# Nanobody variants against inositol monophosphatase

The target is inositol monophosphatase from Sphingomonadaceae, possibly a single domain of it.

Target sequence: MSKIHLVFGGRVKDPRGLDFEDLGQIDVVGFFADYKAAEKAWRGAAQRTVDDAEMKYVVVHLHKLLEPELG

Starting nanobody, numbered sequentially along its chain: QVQLQESGGGLVQAGGSLRLTCALSERGLYRYALGWFRQPPGKEREFVASLYVKTGRIHYTDSVKGRFTISRDNAENTLYLQMNSLKTEDTAVYYCAALRITERGGLVLTMYWGQGTQVTVSS

The two are predicted to dock like this:
Amino acid sequence: MSKIHLVFGGRVKDPRGLDFEDLGQIDVVGFFADYKAAEKAWRGAAQRTVDDAEMKYVVVHLHKLLEPELG
Amino acid sequence: QVQLQESGGGLVQAGGSLRLTCALSERGLYRYALGWFRQPPGKEREFVASLYVKTGRIHYTDSVKGRFTISRDNAENTLYLQMNSLKTEDTAVYYCAALRITERGGLVLTMYWGQGTQVTVSS
């Protein structure tokens, strides 16, 4: 499986975790084959929301989630 | 489980246009991020465009901004990629994808792929 990185974020209930307040308000920034591109996008999203401490963005190695056998 | 089927690929001259279509088997895509990816010859699959269904937020990779438009038709349960001003470097197999974002005691991400459609841009 080719490497695929997902960048997304949203308002979290607790800044210490990833319990999103409303999954319908998740901001999907994009999918990236290259980790450096994903990191740049993540950093840009975090910078755009710097004034909102409860907004949290993450990079997910999506290709790892797609490797288990389906069935 | 959602199934995805791409269509609309083919051979086109540089500067031309194509519209890719992705039929989705599941309705009520509320928590899905939909997208297009492509795999150029000899390269890894790369991101092209995404649309988060709930909010309508759209994102494009830099190389296609201004030339490609992602959209969907909720009534037809179809995702589109309008590709204008095509370049030879746009040659690739194009894949429709759906990411389901759910919560089952924590965040759960599930990714579904189509089989792909070939786009070839000749000079």

All structures and binding effects here are predictions from modelled interfaces, not measurements.

## 1. Thr102Pro

What does Thr102Pro, in the binder's CDR3, do to binding? Predicted binding is essentially unaltered.

The starting nanobody has no reliable placement on the target. In the variant, Pro102 only grazes target Leu23 and Gly24. Proline can stiffen a loop, but it brings no evident benefit here, and the starting sequence remains the baseline.

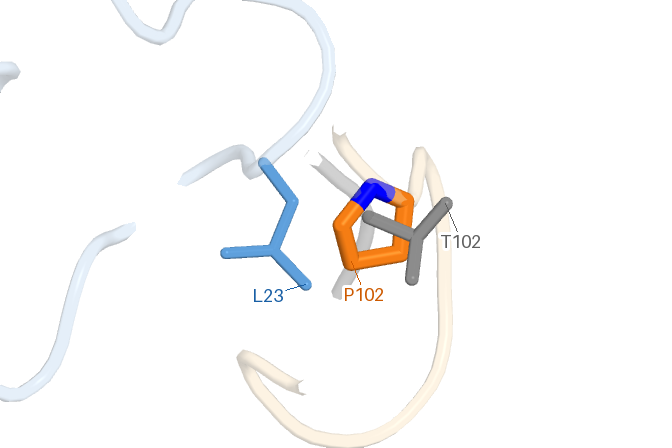
Thr102Pro near target Leu23, with the old binder laid onto the new pose; in close-ups the old side chain is gray, the new one orange and target residues blue. Throughout, dashed lines are the polar contacts of just the one model drawn; a bond that most other predictions lack is treated as absent in the text.

## 2. Ala33Leu and Thr102Pro

Does pairing Ala33Leu in CDR1 with Thr102Pro give a tighter or a looser hold? A tighter one, in the model.

The binder now settles into a defined pose. Leu33 lies against target Val28, Gly30 and Phe31, and Pro102 against target Leu23. Since proline alone changes little, leucine makes the difference in this background, probably by reaching a hydrophobic strand surface that alanine is too short to cover. Both substitutions enter the baseline.

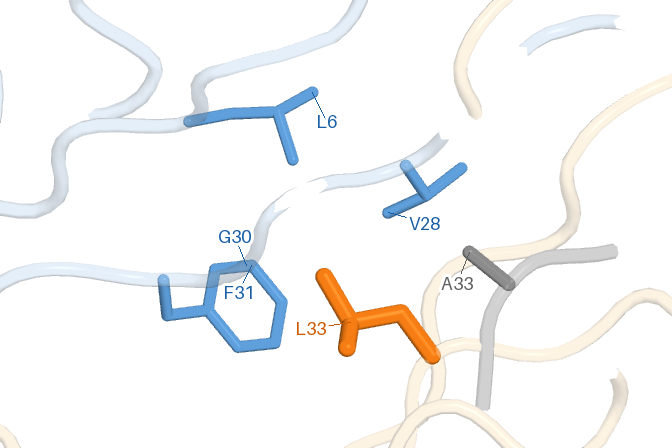
Ala33Leu beside target Leu6, Val28, Gly30 and Phe31.

## 3. Leu33Ser and Leu109Val

What is the net effect of Leu33Ser with Leu109Val in CDR3? A large predicted loss, with no dependable pose remaining.

Small, polar serine cannot reproduce leucine's packing against target Val28, Gly30 and Phe31. Binder Leu109 only brushes target Leu6, Phe8 and Leu62 in the baseline, so position 33 is the likelier cause, though the two are not separated. The baseline stays.

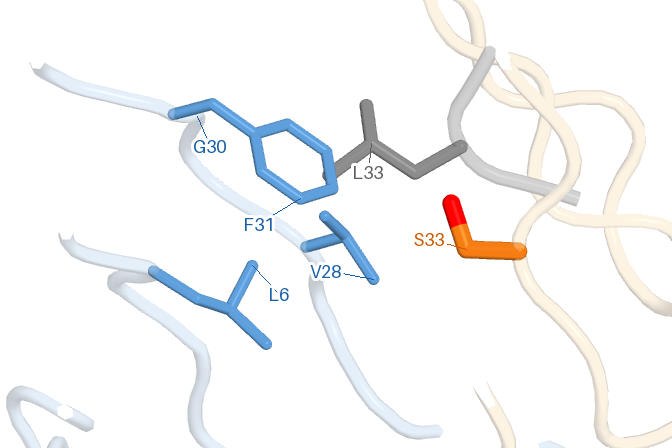
Leu33Ser beside target Leu6, Val28, Gly30 and Phe31.

## 4. Arg57Tyr and His59Met

Do Arg57Tyr and His59Met, both in CDR2, strengthen binding? No, computed binding gets much weaker, and the pose becomes uncertain.

In the baseline, Arg57 forms a salt bridge with target Asp27, hydrogen-bonds to the Val28 backbone and rests on Val29, although it sits near the like-charged Arg48. Binder His59 hydrogen-bonds to the target's Val29 backbone and leans on Phe32. Tyrosine lacks the charge and methionine cannot donate a side-chain hydrogen bond, which may undo this polar attachment. Neither is kept.

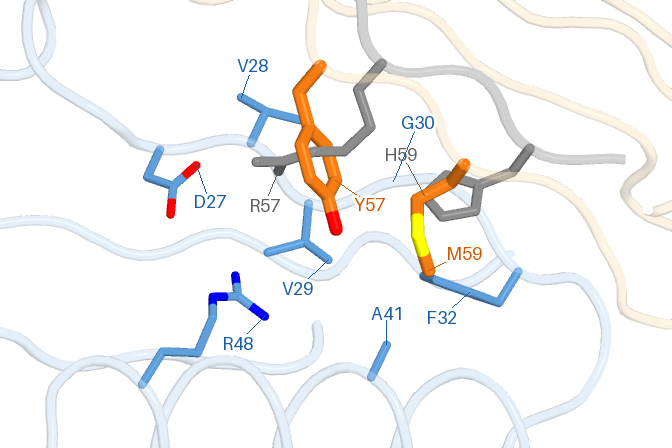
Arg57Tyr and His59Met with target Asp27, Val28, Val29, Gly30, Phe32, Ala41 and Arg48.

## 5. Leu33Ile and Tyr52Lys

How does binding respond to Leu33Ile with Tyr52Lys in CDR2? It is predicted to fall sharply.

Both original residues touch target Val28, and the variant has no trustworthy pose. Isoleucine stays hydrophobic but branches closer to the backbone, while lysine brings a charge to a nonpolar contact. Either could be responsible, and both are dropped.

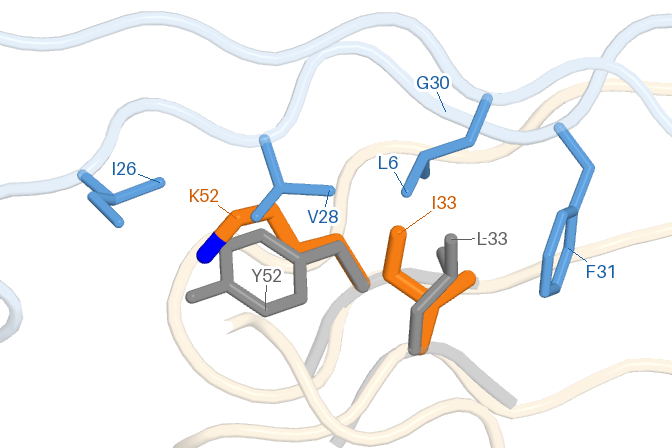
Leu33Ile and Tyr52Lys, laid onto the earlier pose, near target Leu6, Ile26, Val28, Gly30 and Phe31.

## 6. Leu33Val and Lys54Tyr

With Leu33Val and Lys54Tyr in CDR2, is the target held more tightly or more loosely? More tightly, the model predicts.

Val33 keeps only the contact with target Phe31. Position 54 trades a hydrogen bond to the target's Gly24 backbone for ring packing on Leu23 and Gly24. As the pose shifts, binder Tyr52 gains a hydrogen bond to the target's Leu23 backbone and a contact with Ile26, while binder Arg31 exchanges its backbone hydrogen bonds for packing on Leu23. Better coverage around that leucine plausibly explains the gain. This pair becomes the baseline.

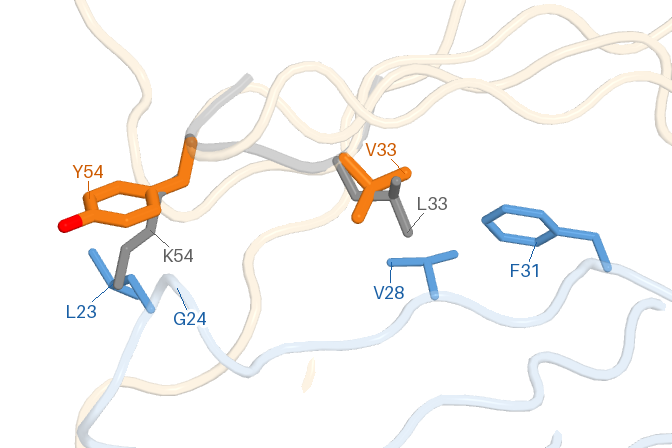
Leu33Val and Lys54Tyr near target Leu23, Gly24, Val28 and Phe31, with the old binder laid onto the new pose.

## 7. Tyr52Gly and Gly106Ala

What is the overall result of Tyr52Gly with Gly106Ala in CDR3? A steep loss in predicted binding, with no settled pose.

Glycine removes the ring that covers target Ile26 and Val28, along with the hydrogen bond to the Leu23 backbone. Binder Gly106 only skims target Leu18 and Asp19. Losing tyrosine seems the greater change, although alanine could also restrict the loop. The baseline stands.

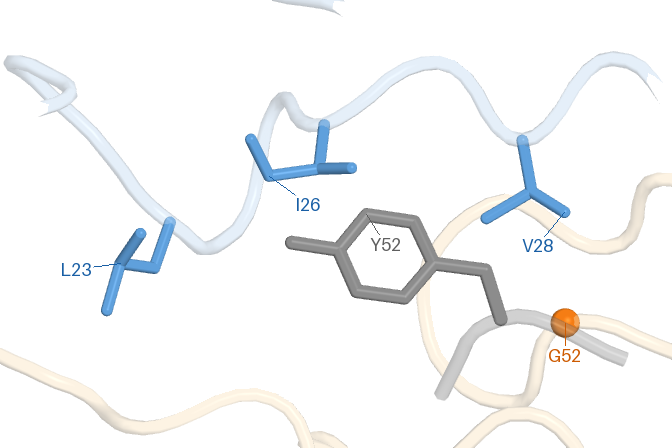
Tyr52Gly beside target Leu23, Ile26 and Val28.

## 8. Tyr54Lys

Does Tyr54Lys improve the binder's hold? No, the modelled hold is far weaker, and no clear pose emerges.

This single reversion removes the ring from target Leu23 and Gly24. Lys54 supports a pose alongside Leu33 but not alongside Val33, suggesting that tyrosine drives the gain in variant 6 and compensates for the smaller valine. Tyr54 stays.

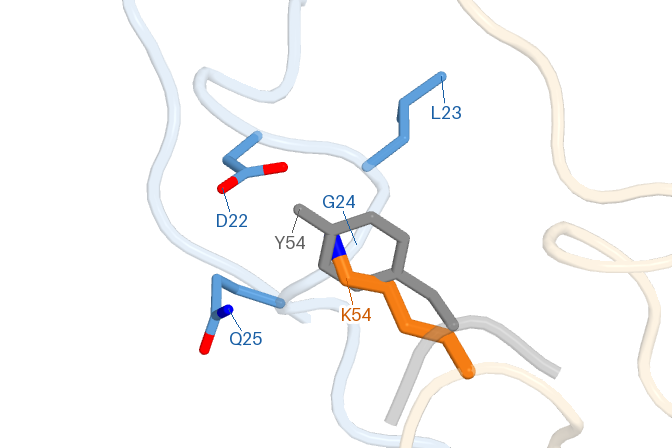
Tyr54Lys near target Asp22, Leu23, Gly24 and Gln25.

## 9. Tyr54Lys and Arg57Tyr

What follows when Tyr54Lys is combined with Arg57Tyr? Predicted binding is greatly reduced.

The binder gives up both the ring on target Leu23 and Gly24 and the salt bridge to target Asp27, and cannot be reliably placed. Tyr54Lys alone is already this damaging, so the result says little about position 57, except that tyrosine there offers no rescue. Neither is adopted.

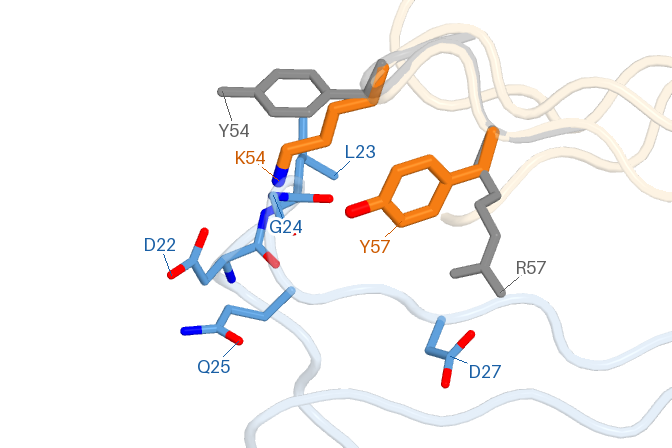
Tyr54Lys and Arg57Tyr, laid onto the earlier pose, near target Asp22, Leu23, Gly24, Gln25 and Asp27.

## 10. Tyr52Ser and Pro102Gly

Do Tyr52Ser and Pro102Gly tighten or loosen binding? They are expected to loosen it.

Ser52 scarcely reaches target Val28 and loses tyrosine's contacts with Leu23 and Ile26. Position 102 goes from grazing target Phe20 to grazing Leu23. The pose moves, bringing binder Glu44 and Arg45 to the target's N-terminus but separating binder Phe37 from target Phe31. Lost aromatic bulk and a more flexible loop may both contribute. The baseline is retained.

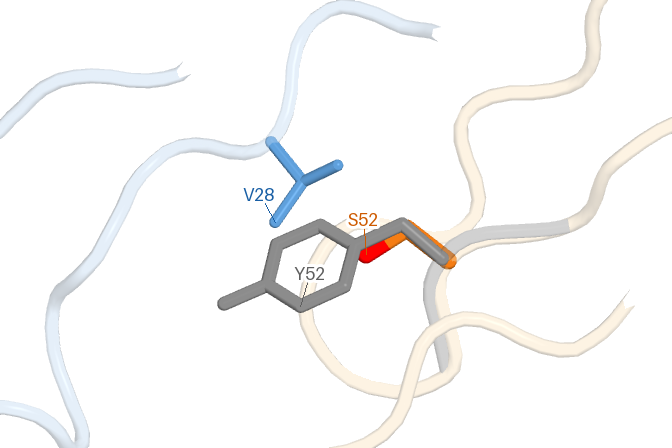
Tyr52Ser near target Val28, with the old binder laid onto the new pose.

## 11. Tyr54Asp and Gly105Ser

What is the net effect of Tyr54Asp with Gly105Ser in CDR3? A large computed loss, leaving the pose unresolved.

Short, charged aspartate is a poor substitute for a ring lying on target Leu23 and Gly24. Binder Gly105 hydrogen-bonds through its backbone to target Asp19, a geometry that serine might disturb. Their shares of the loss are unknown, and neither is kept.

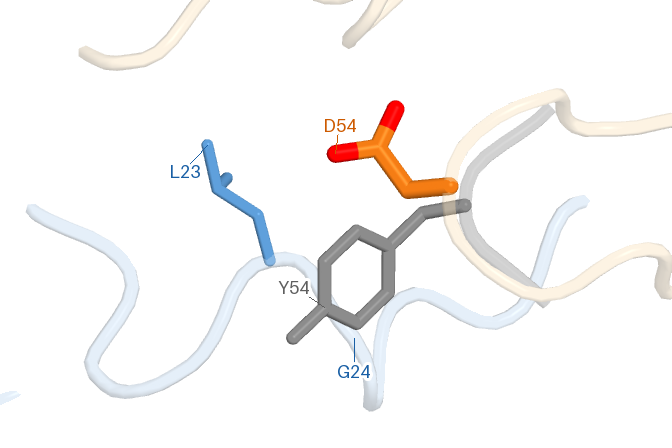
Tyr54Asp beside target Leu23 and Gly24.

## 12. Thr110Val

Does Thr110Val in CDR3 strengthen binding? No, predicted binding stays roughly where it is.

Thr110 makes only glancing contact with target Pro68, and the similarly sized valine makes no lasting contact. Binder Leu99 also leaves target Phe31, without evident cost. Position 110 appears peripheral, and the baseline keeps threonine.

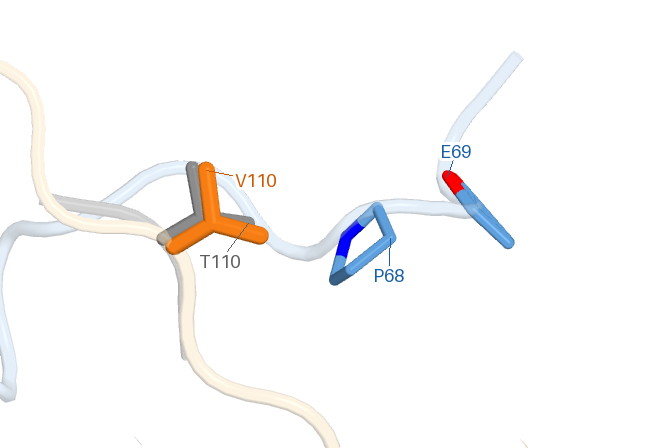
Thr110Val near target Pro68 and Glu69.

## 13. Arg100Lys and Val108Ile

What do Arg100Lys and Val108Ile, both in CDR3, do to binding? They leave it about the same in the model.

Neither position touches the target consistently, before or after, and each substitution preserves the side chain's character. Binder Leu99 again loses target Phe31 with little consequence. The baseline is unchanged.

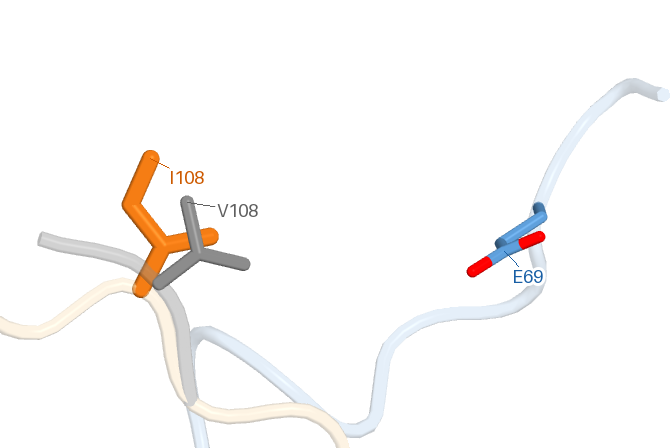
Val108Ile near target Glu69.

## 14. Arg31Asn and Val33Leu

Does the CDR1 variant with Arg31Asn and Val33Leu bind more tightly or more loosely? More tightly, by prediction.

Asn31 rests on target Leu23, as arginine does. Leu33 reaches target Leu6 and Val28 as well as Phe31. Binder Pro102 and Glu103 gain packing on target Phe20 and Leu23 respectively, while binder Tyr52, His59 and Leu99 each shed a contact. Fuller hydrophobic coverage by leucine is a plausible cause, but asparagine may also help. Both join the baseline.

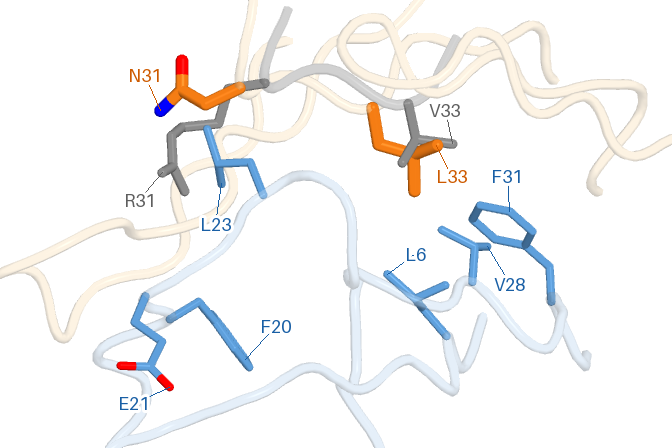
Arg31Asn and Val33Leu with target Leu6, Phe20, Glu21, Leu23, Val28 and Phe31.

## 15. Asn31Lys and Leu33Ser

Where do Asn31Lys and Leu33Ser leave binding on balance? At a predicted net loss.

Lys31 still meets target Leu23, but Ser33 loses target Leu6 and only brushes Val28 and Phe31. The CDR3 packing gained in variant 14 also disappears. A pose survives, unlike in variant 3, yet serine again seems too small and polar for this patch, though lysine may share the cost. The baseline holds.

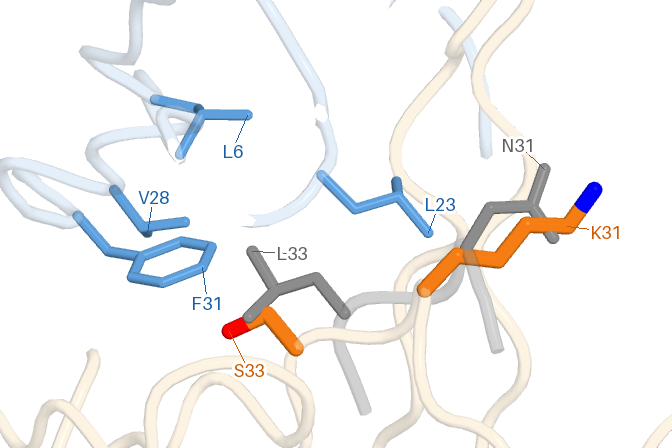
Asn31Lys and Leu33Ser with target Leu6, Leu23, Val28 and Phe31.

## 16. Tyr54Phe

Does Tyr54Phe reinforce the binder's grip? No, the computed grip is about the same.

Phenylalanine covers target Leu23 and Gly24 just as tyrosine does. This suggests that the ring matters and the hydroxyl is dispensable. Tyr54 remains in the baseline.

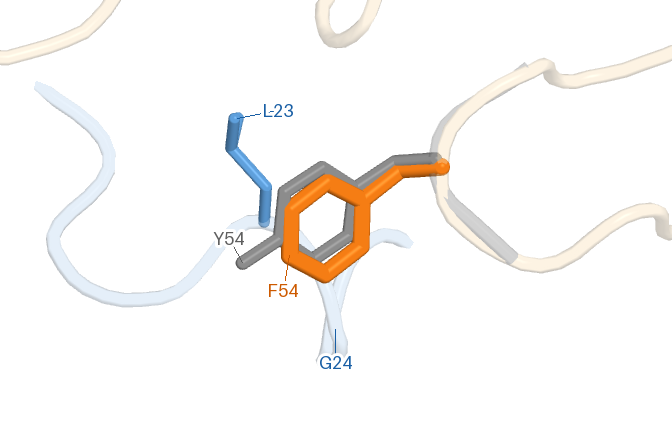
Tyr54Phe beside target Leu23 and Gly24.

## 17. Pro102Glu and Gly105Val

What is the consequence of Pro102Glu with Gly105Val? Binding is predicted to be reduced.

Pro102 sits against target Leu18 and Phe20, and Gly105 makes its backbone hydrogen bond to Asp19. Neither replacement keeps a stable contact. Binder Ile101 also loses target Ile26, and binder Glu103 approaches the like-charged Asp19. Replacing proline and glycine together probably reshapes the loop, and both substitutions are dropped.

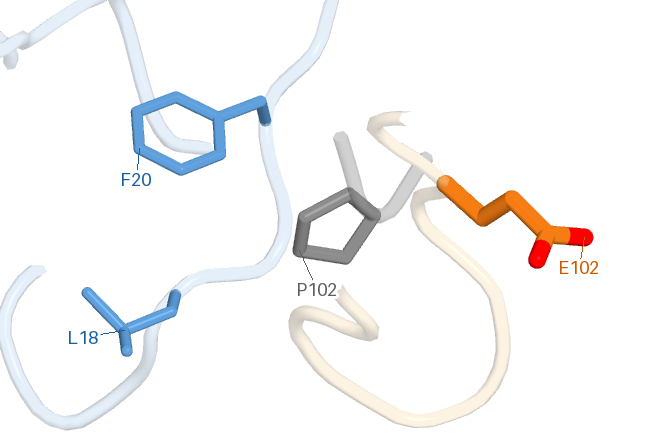
Pro102Glu near target Leu18 and Phe20.

## 18. Leu33Phe and His59Gln

Is binding tighter or looser with Leu33Phe and His59Gln? Looser, according to the model.

Gln59 preserves histidine's packing and backbone hydrogen bond at target Val28. Phe33 retains target Leu6 and Val28 but exchanges Phe31 for Phe8. Binder Pro102 loses target Phe20, and binder Leu109 loses Leu65. The ring may be too bulky for CDR3 to seat properly, although glutamine is not tested separately. The baseline stays.

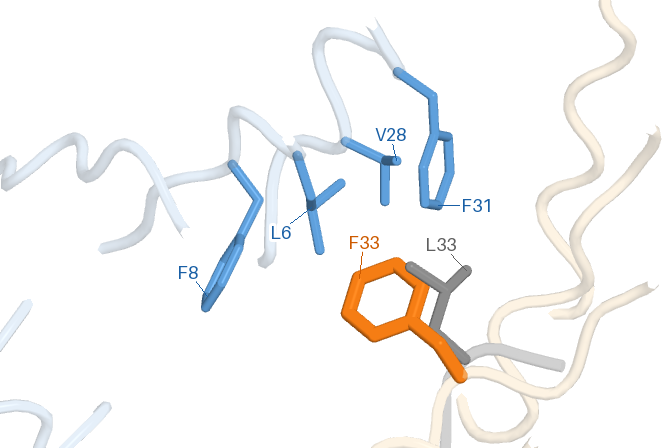
Leu33Phe with target Leu6, Phe8, Val28 and Phe31.

## 19. Glu103Phe

What is the net effect of Glu103Phe in CDR3? A net gain in predicted binding.

Glu103 lies against target Leu23, whereas Phe103 covers both Leu23 and Glu21. Binder Pro102 also gains a backbone-to-backbone hydrogen bond with target Phe20. The ring probably suits the leucine better, and it removes a negative charge beside a loop carrying Asp19, Glu21 and Asp22. This variant becomes the baseline.

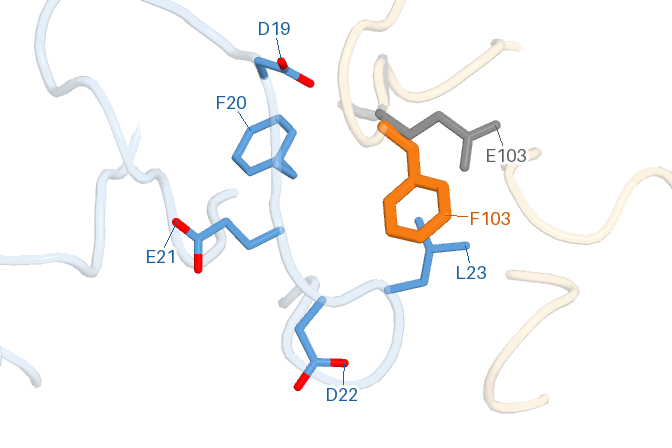
Glu103Phe with target Asp19, Phe20, Glu21, Asp22 and Leu23.

## What the target wants from a binder

The best design carries Arg31Asn, Ala33Leu, Lys54Tyr, Thr102Pro and Glu103Phe. It has a confidently modelled interface and is predicted to bind far better than the start.

Final sequence: QVQLQESGGGLVQAGGSLRLTCALSERGLYNYLLGWFRQPPGKEREFVASLYVYTGRIHYTDSVKGRFTISRDNAENTLYLQMNSLKTEDTAVYYCAALRIPFRGGLVLTMYWGQGTQVTVSS

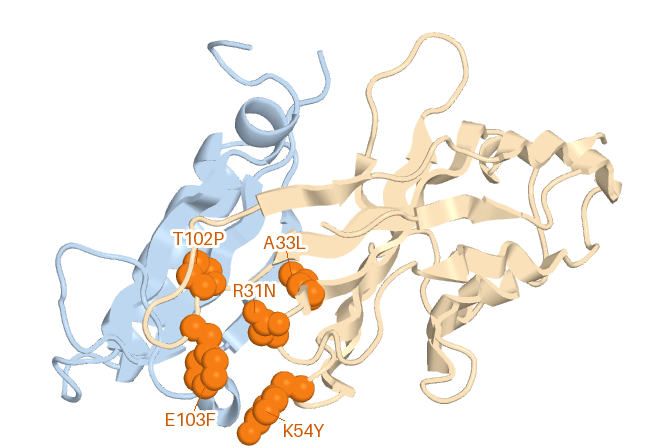
The final complex, with the target pale blue, the binder pale orange and side chains that differ from the start as orange spheres.

The predictions favor hydrophobic coverage of two target regions. On the strand surface of Leu6, Val28 and Phe31, leucine appears to suit binder position 33 best, with binder Phe37, Phe47 and Ser50 also meeting Phe31. Around target Leu23, they favor aromatic rings: tyrosine at 52, tyrosine or phenylalanine at 54 and phenylalanine at 103, alongside Tyr30 and Asn31.

In CDR3, they favor keeping Pro102 and Gly105, whose backbones hydrogen-bond to target Phe20 and Asp19. Nonpolar Ile101 and Leu109 cover target Phe8, while binder Met111 and Trp113 meet the helix bearing Leu62, Leu65 and Leu66. Position 59 appears to suit a hydrogen-bond donor for the target's Val28 backbone.

The predictions disfavor variants with serine or phenylalanine at 33, small or charged residues in place of the rings at 52 and 54, or joint replacement of Arg57 and His59, though most of this evidence comes from paired substitutions. Conservative changes at 100, 108 and 110 offer no predicted gain.